The target is an N-terminal domain-containing protein from Paenibacillus larvae.

Target sequence: MVSTKTDYEIRKELDETLEQILENEEFERYLDVASRFPKYSFNNILLIYEQNPNATMVQGKGAWKEMGREIKSGARPIKILAPQIIEIEKTKIDPKTRQPVLNEKGEEVKIKKEVLSGFKSVHVYDVSQTIGKELVDLRQFIRADLKESNRTQALYEKFMAHLNKKMDVKEEFLNDPNEEGRYNSEDHSIRINTSLDNPTMKFRAVIDKYAHYQFHRRNGSSYQKNRAYYEAQADTTGYMVSKYFGMDTEAYSVGYVSTWAKDDLGLAKKALTEIQKVANHIIREVDEVNKELALEMEKSAQQDKASGKDETKKSKRFPQFIKDLFKKISGKNKKQNKEHSIWDLDR

Starting minibinder sequence: DEMEEKYIAIFKKEGADFIINIVNLSYKELKKLKEAKKTEENEDKIDDLKRLLSILKKYLEENKDGSLFSKEFIEYFSKPISYLLSM

Co-folded model of the target and the binder:
Amino acid sequence: MVSTKTDYEIRKELDETLEQILENEEFERYLDVASRFPKYSFNNILLIYEQNPNATMVQGKGAWKEMGREIKSGARPIKILAPQIIEIEKTKIDPKTRQPVLNEKGEEVKIKKEVLSGFKSVHVYDVSQTIGKELVDLRQFIRADLKESNRTQALYEKFMAHLNKKMDVKEEFLNDPNEEGRYNSEDHSIRINTSLDNPTMKFRAVIDKYAHYQFHRRNGSSYQKNRAYYEAQADTTGYMVSKYFGMDTEAYSVGYVSTWAKDDLGLAKKALTEIQKVANHIIREVDEVNKELALEMEKSAQQDKASGKDETKKSKRFPQFIKDLFKKISGKNKKQNKEHSIWDLDR
Amino acid sequence: DEMEEKYIAIFKKEGADFIINIVNLSYKELKKLKEAKKTEENEDKIDDLKRLLSILKKYLEENKDGSLFSKEFIEYFSKPISYLLSM
């Protein structure tokens, strides 16, 4: 049994947390949390913010244990919401006739459908609340990659090429030295100023203008009527994406969302929900491009080596270095006291 | 192909703890080898580690439905393995 709170009590708590964020100049701190959890719902971001605003990676106790980590004594769980999905039976409807499909006896045919029945409170813990095996942190690798100018330049070029599959994106000289890039809402083009010579600034600039495109494309004529509203959301989205990747965010002004949102909590929820969705979308696209880049670099390294004769030789035995590696693992991991030995690997 | 089956058999036998240790030790060894002199021996060790990691990645991807490991475990380790392969 995970939660006894009513839906009303949960909604009230979330509203109170949001009001505090908007009234107490906590908005930027909230965005920092949101940037660390792009895949989480707006409601769960609020819950994490209130309970542990320093969290960087949360998992349930079982998942931590599977990863070789135990919860520290006295750690207080972070309570978040998980969907409860149930199966129900529905009458199968013939799409042509709009009538129930009938079996041989004239009885309605039933199909199984998964539906959301509600939410339950579950306990998660931040990695800082655990002890155990060291884990490789992917976000630390991404940020290290982006600091290296050659890698960042390659990612920027590949992301530009990715965007050009669906819109007009290129570098162009812009006379204003303070204008890093431009999004044209009439033809949906993006221009990145050739005066930028820092790969990180170019990458940030294209992300920022792509965020503006995303809000324009999603809102059509409403965008033109409410331009300042959507541009504030796009700027806030650019901030969150930049923060996720560890890029400098000092140039962003994100307070505008909170200033008009204080008077209309419903509008604030809608805006922050959309900001989270768009930020997650952009982060997913960049992550996918970065994975493709990493794969291309891996293939290039293998092809360079395969030019020698070693590519045609295949051993039927484990290499000695691998046997030594496995032996180190067996010496550290005393999970079971079996006569199992690494020497059986070659039988 | 025969060696792949031998690696997979070990992964199945040893389970999650072994996979965690493989990833952690492979990271440490790759870091050392990348900082060391480029010799034929060191490059062979890098190739051996990358073959191991490639097979592990394939094994985890084939089990992404969560039958052998939790979805969280697979999602967490798939990305670091891909990064290590790109080193």

All structures and outcomes described here were computed, not measured.

## Round 1: positions 21, 48 and 82

The binder received aspartate in place of Asn21, glutamine in place of Asp48 and alanine in place of Ser82. Asn21, in helix 2, had hydrogen-bonded to target Lys133 and touched Ile329. Asp48, in helix 3, had rested on target Pro319 and Ile322, while Ser82 had no steady partner.

The variant was predicted to bind more strongly than the starting design and became the baseline. Asp21 formed a salt bridge with Lys133, and Gln48 kept the same neighbors without putting a charge against them. Either could have helped.

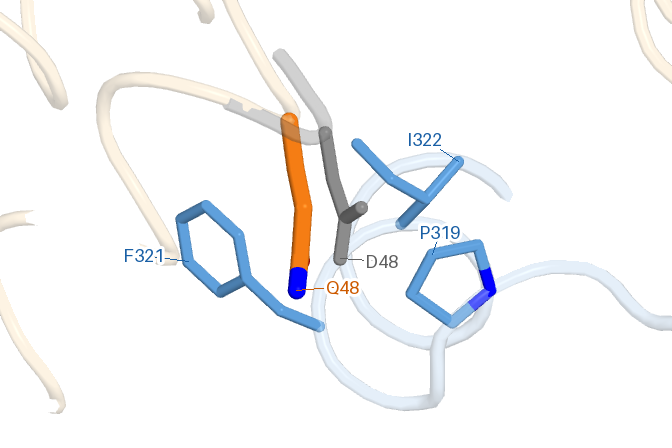
Glutamine in place of Asp48 near target Pro319, Phe321 and Ile322, with the old side chain gray, the new one orange and target residues blue. Dashes in these pictures mark polar contacts in a single prediction; some don't hold up in repeat predictions, and the text doesn't count them.

## Round 2: positions 6, 48 and 73

Next came isoleucine in place of Lys6, tyrosine in place of Gln48 and tyrosine in place of Phe73. Lys6, in helix 1, had hydrogen-bonded to the backbone of target Lys316 and lain against Phe318. Gln48 had touched target Pro319 and Ile322, and Phe73, in helix 4, target Glu66.

The modelled binder held on far more loosely than the baseline. Tyr48 gained a hydrogen bond to the target's Lys314 backbone, but Ile6 lost its own and only grazed Phe318. Binder Met3 and Ile10 also lost contacts, suggesting that helix 1 had loosened.

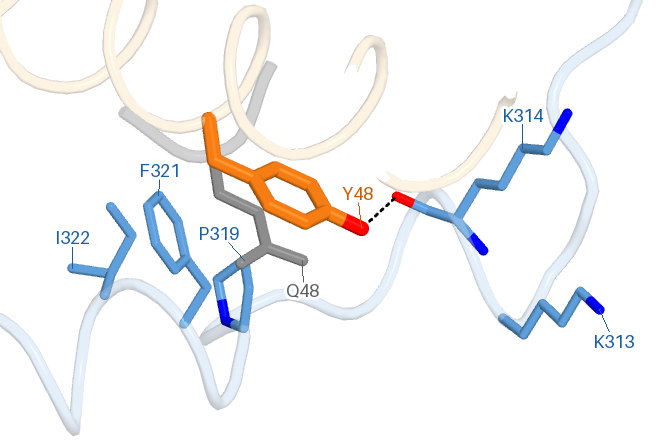
Tyrosine in place of Gln48, with target Lys314, Pro319, Phe321 and Ile322.

## Round 3: positions 7, 29, 68 and 69

This round put arginine in place of Tyr7, glutamine in place of Glu29, alanine in place of Leu68 and glutamine in place of Phe69. Tyr7 had nestled against target Phe318, Ile322 and Phe326. Glu29 had touched target Phe321 and paired with Lys328. Loop residues Leu68 and Phe69 had little or no target contact.

Predicted affinity fell sharply, and no reliable binding arrangement emerged. Putting a charge on a hydrophobic patch and removing a salt bridge were both plausible causes.

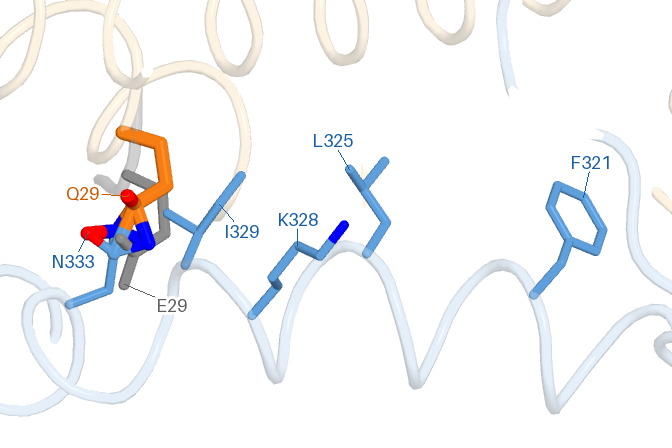
Glutamine in place of Glu29, with target Phe321, Leu325, Lys328 and Ile329.

## Round 4: position 80

The only mutation was serine in place of Pro80, a helix 4 residue that had lain against target Val136 and Phe141.

This variant seemed, in the prediction, to bind more strongly, and it became the baseline. Ser80 only brushed target Val136 and Leu138, so its own contacts did not explain the gain. Proline lacks the backbone NH used in helical hydrogen bonding, and removing it may have let the helix settle. Nearby, binder Tyr76 newly reached Leu138.

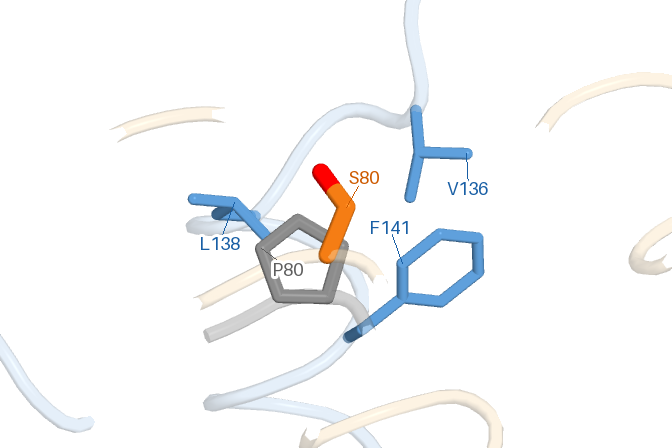
Serine in place of Pro80, with target Val136, Leu138 and Phe141.

## Round 5: positions 6, 20 and 75

The mutations were arginine in place of Lys6, valine in place of Ile20 and aspartate in place of Glu75. Lys6 had contacted target Lys316, Phe318 and now Asp346. Ile20 had touched target Met67 and Lys133, and Glu75 had paired with target Lys39.

The binder was expected to hold on about as tightly as the baseline, which stayed. Arg6 kept the Lys316 hydrogen bond and Phe318 contact but lost Asp346, and Val20 kept its neighbors. The shorter Asp75 gave up the salt bridge. These conservative changes were apparently tolerated, or offset one another.

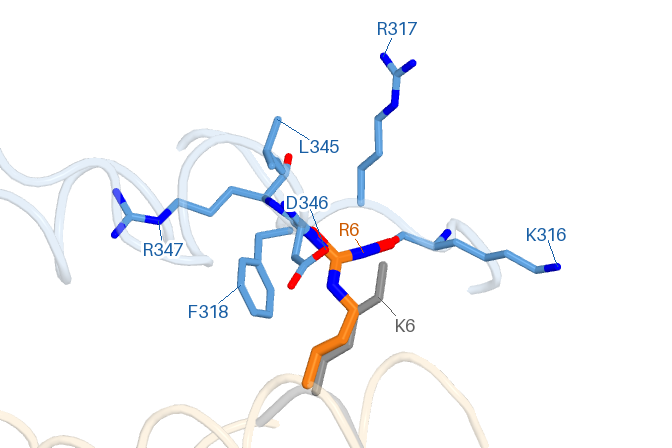
Arginine in place of Lys6, with target Lys316, Phe318 and Asp346.

## Round 6: positions 29, 70 and 85

The binder received phenylalanine in place of Glu29, glutamine in place of Ser70 and arginine in place of Leu85. Glu29 had engaged target Phe321 and Lys328. Ser70, in a loop, had hydrogen-bonded to target Glu66 through both backbone and side chain. Leu85 had grazed target Glu298.

Computed affinity was far lower, and the binder could not be placed with confidence. Phenylalanine cannot form a salt bridge, and glutamine may have been too long to reproduce serine's bonding.

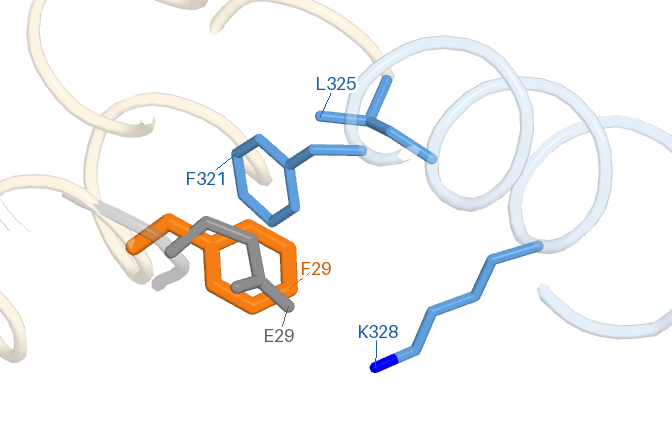
Phenylalanine in place of Glu29, with target Phe321, Leu325 and Lys328.

## Round 7: positions 14, 49, 73 and 77

This round tried aspartate in place of Glu14, tyrosine in place of Leu49, methionine in place of Phe73 and asparagine in place of Phe77. Glu14 had only skimmed the target. Leu49, Phe73 and Phe77 had rested on target Phe321, Glu66 and Leu135, respectively.

The variant was predicted to bind far less strongly than the baseline, with no trustworthy model of the complex. Tyr49 may have crowded Phe321, or losing the helix 4 phenylalanines may have disturbed the binder's own packing.

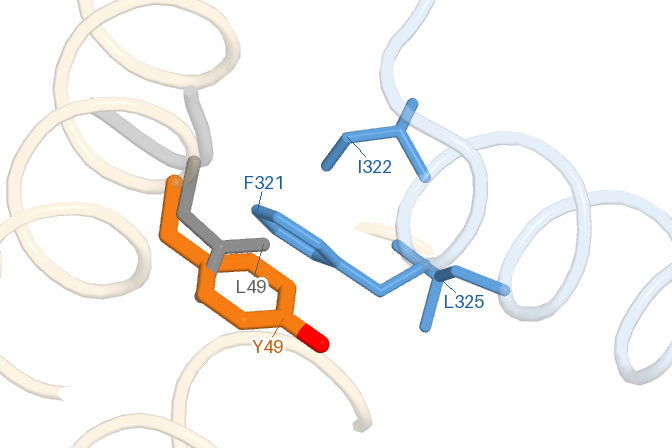
Tyrosine in place of Leu49, with target Phe321, Ile322 and Leu325.

## Round 8: positions 6, 20, 22 and 86

Arginine in place of Lys6 and valine in place of Ile20 returned, joined by leucine in place of Ile22 and leucine in place of Ser86. Lys6 and Ile20 had the partners described in round 5. Ile22 had touched target Phe326 and Ile329, while Ser86, late in helix 4, had scarcely reached target Ala294.

The modelled binder held on more tightly and became the baseline. Leu22 lay against target Leu325 and Ile329, and Leu86 covered Asn290, Leu293 and Ala294. Binder Lys79 also gained a salt bridge with target Asp287. Since Arg6 and Val20 had appeared in a neutral round, the leucines were the likelier contributors, perhaps by burying more hydrophobic surface.

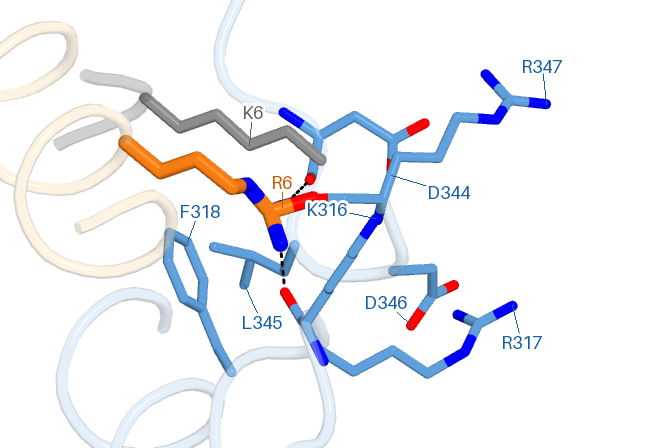
Arginine in place of Lys6, with target Lys316, Arg317, Phe318 and Asp346.

## Round 9: position 41

The mutation was aspartate in place of Glu41, a helix 3 residue with no lasting target contact.

Predicted affinity was essentially unchanged, and the baseline stayed. Asp41 kept the charge and likewise had no partner, which probably left the interface undisturbed.

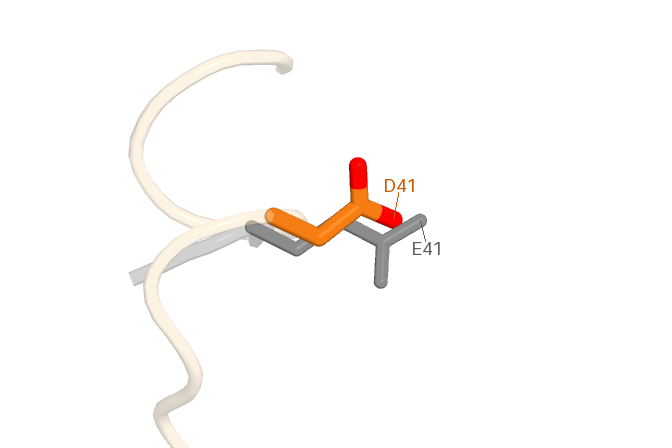
Aspartate in place of Glu41, with no target residue close enough to show.

## Round 10: positions 51 and 57

Helix 3 received tyrosine in place of Arg51 and leucine in place of Lys57. Arg51 had brushed target Glu298 and Gln302, and Lys57 had no steady partner.

The variant appeared, by computation, to bind more strongly and became the baseline. Tyr51 lay against Gln302, with its backbone hydrogen-bonded to Glu298. Leu57 and binder Lys58 both met target Leu295. Together, the less polar side chains probably seated helix 3 more closely against this target helix.

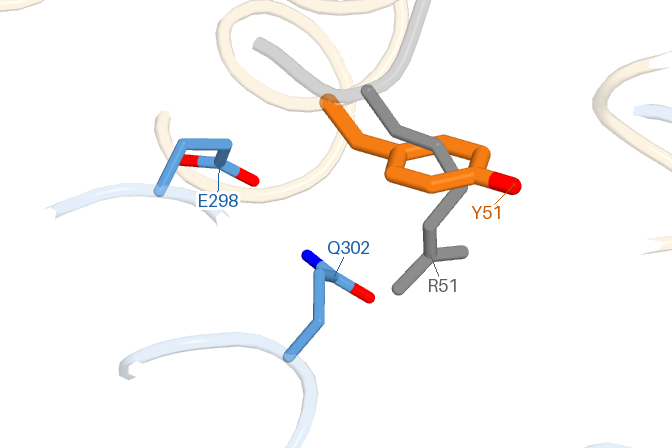
Tyrosine in place of Arg51, with target Glu298 and Gln302.

## Round 11: position 78

This round put glutamine in place of Ser78, which had made only glancing contact with target Lys291 from helix 4.

The predicted hold was about as tight as the baseline's, and the mutation was not kept. Gln78 also just grazed Lys291, so its extra length apparently added little.

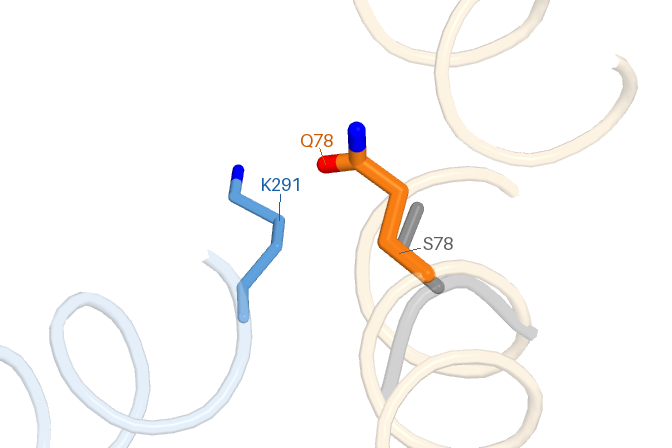
Glutamine in place of Ser78, with target Lys291.

## Round 12: positions 22 and 45

The binder received arginine in place of Leu22 and methionine in place of Lys45. Leu22 had rested on target Ile329, and Lys45 on target Phe321.

Computed affinity turned out lower. Met45 kept Phe321, while Arg22 touched target Phe326 and Ile329. Binder Tyr7 lost Phe326, and Glu29 lost both its partners. A charged side chain on this hydrophobic face may have displaced its neighbors.

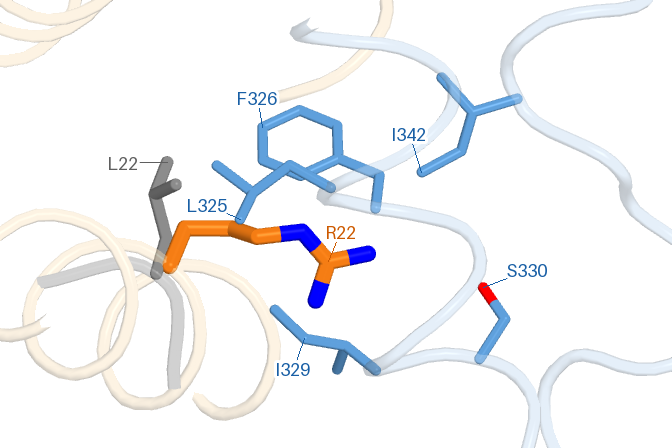
Arginine in place of Leu22, with target Leu325, Phe326 and Ile329.

## Round 13: positions 7, 24, 29 and 61

The mutations were tryptophan in place of Tyr7, glycine in place of Asn24, leucine in place of Glu29 and glutamine in place of Glu61. Tyr7 and Glu29 had the partners described in round 3. Asn24 had hydrogen-bonded to the target's Glu134 backbone, and Glu61 had paired with target Lys291 while lying near Glu288.

The variant was predicted to bind less strongly than the baseline. Trp7 missed Phe326, Gly24 lost the hydrogen bond, and neither Leu29 nor Gln61 could keep a salt bridge. Any of these losses could have contributed.

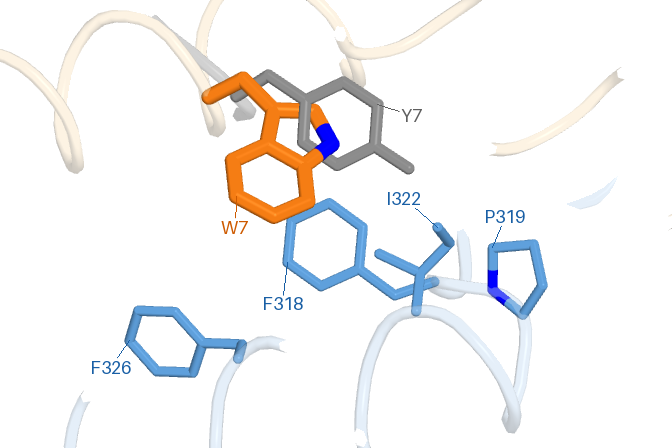
Tryptophan in place of Tyr7, with target Phe318, Ile322 and Phe326.

## Round 14: positions 6, 48, 73 and 79

This round tried phenylalanine in place of Arg6, methionine in place of Gln48, isoleucine in place of Phe73 and glutamate in place of Lys79. Arg6 had engaged target Lys316 and Phe318, Gln48 target Pro319 and Ile322, and Phe73 target Glu66. Lys79 had touched target Leu138, hydrogen-bonded to Tyr244 and paired with Asp287.

The modelled binder held on more loosely than the baseline. Met48 added target Phe321, and Ile73 moved to Ala63 and Met67. Phe6 lost the backbone hydrogen bond, as Ile6 had. Glu79 paired with target Lys39 but sat beside Asp287, where repulsion may have added to the cost.

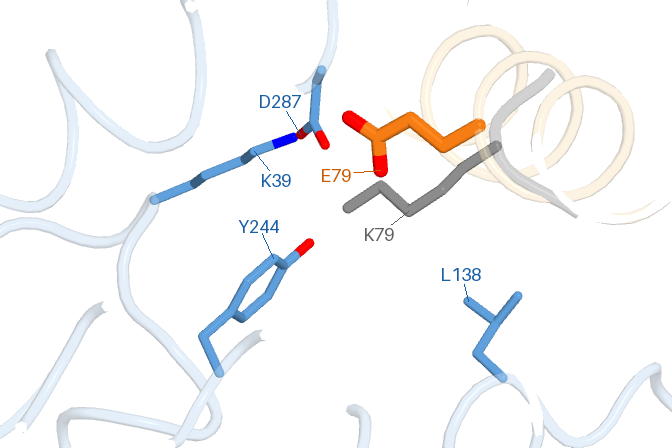
Glutamate in place of Lys79, with target Lys39, Leu138, Tyr244 and Asp287.

## What the predictions favor

The best design came from round 10 and carried the mutations of rounds 1, 4, 8 and 10. It had a confidently modelled interface and was predicted to bind far more strongly than the starting design.

Final sequence: DEMEERYIAIFKKEGADFIVDLVNLSYKELKKLKEAKKTEENEDKIDQLKYLLSILLKYLEENKDGSLFSKEFIEYFSKSIAYLLLM

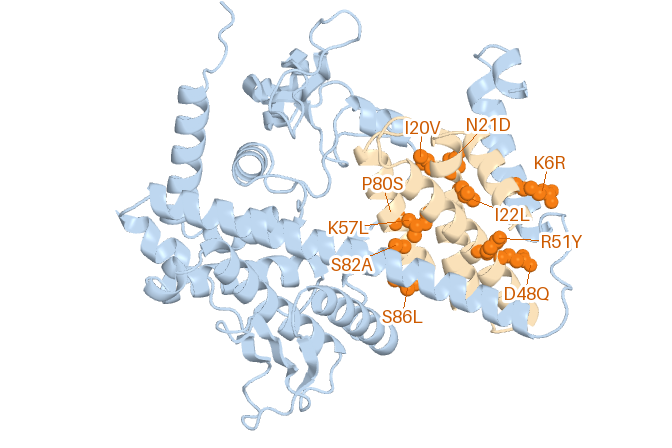
The final complex, with the target pale blue, the binder pale orange and side chains that differ from the start as orange spheres.

The predictions favored covering the target's hydrophobic stretch from Phe318 to Ile329 with aromatic and aliphatic side chains, supplied by binder Tyr7, Ile10, Phe18, Leu22, Leu25, Leu49 and Leu52. They also favored leucines at binder positions 57 and 86 and tyrosine at 51, against the target helix bearing Leu293, Leu295 and Gln302. In helix 4, Phe73 and Tyr76 covered the area around target Glu66 and Met67, and serine was preferred to proline at 80.

Around these patches, the favored binder had lysine or arginine at 6 for the target's Lys316 backbone, acids at 21 and 29 for target Lys133 and Lys328, and lysine at 79 for target Asp287. Binder Asn24 and Ser70 supplied hydrogen bonds.

The changes to avoid appeared to be arginine at binder positions 7 or 22, a hydrophobic residue at 6, replacement of Glu29 or Phe73, and an acid facing target Asp287. Each was tried only alongside other mutations, so these cautions remain inferences.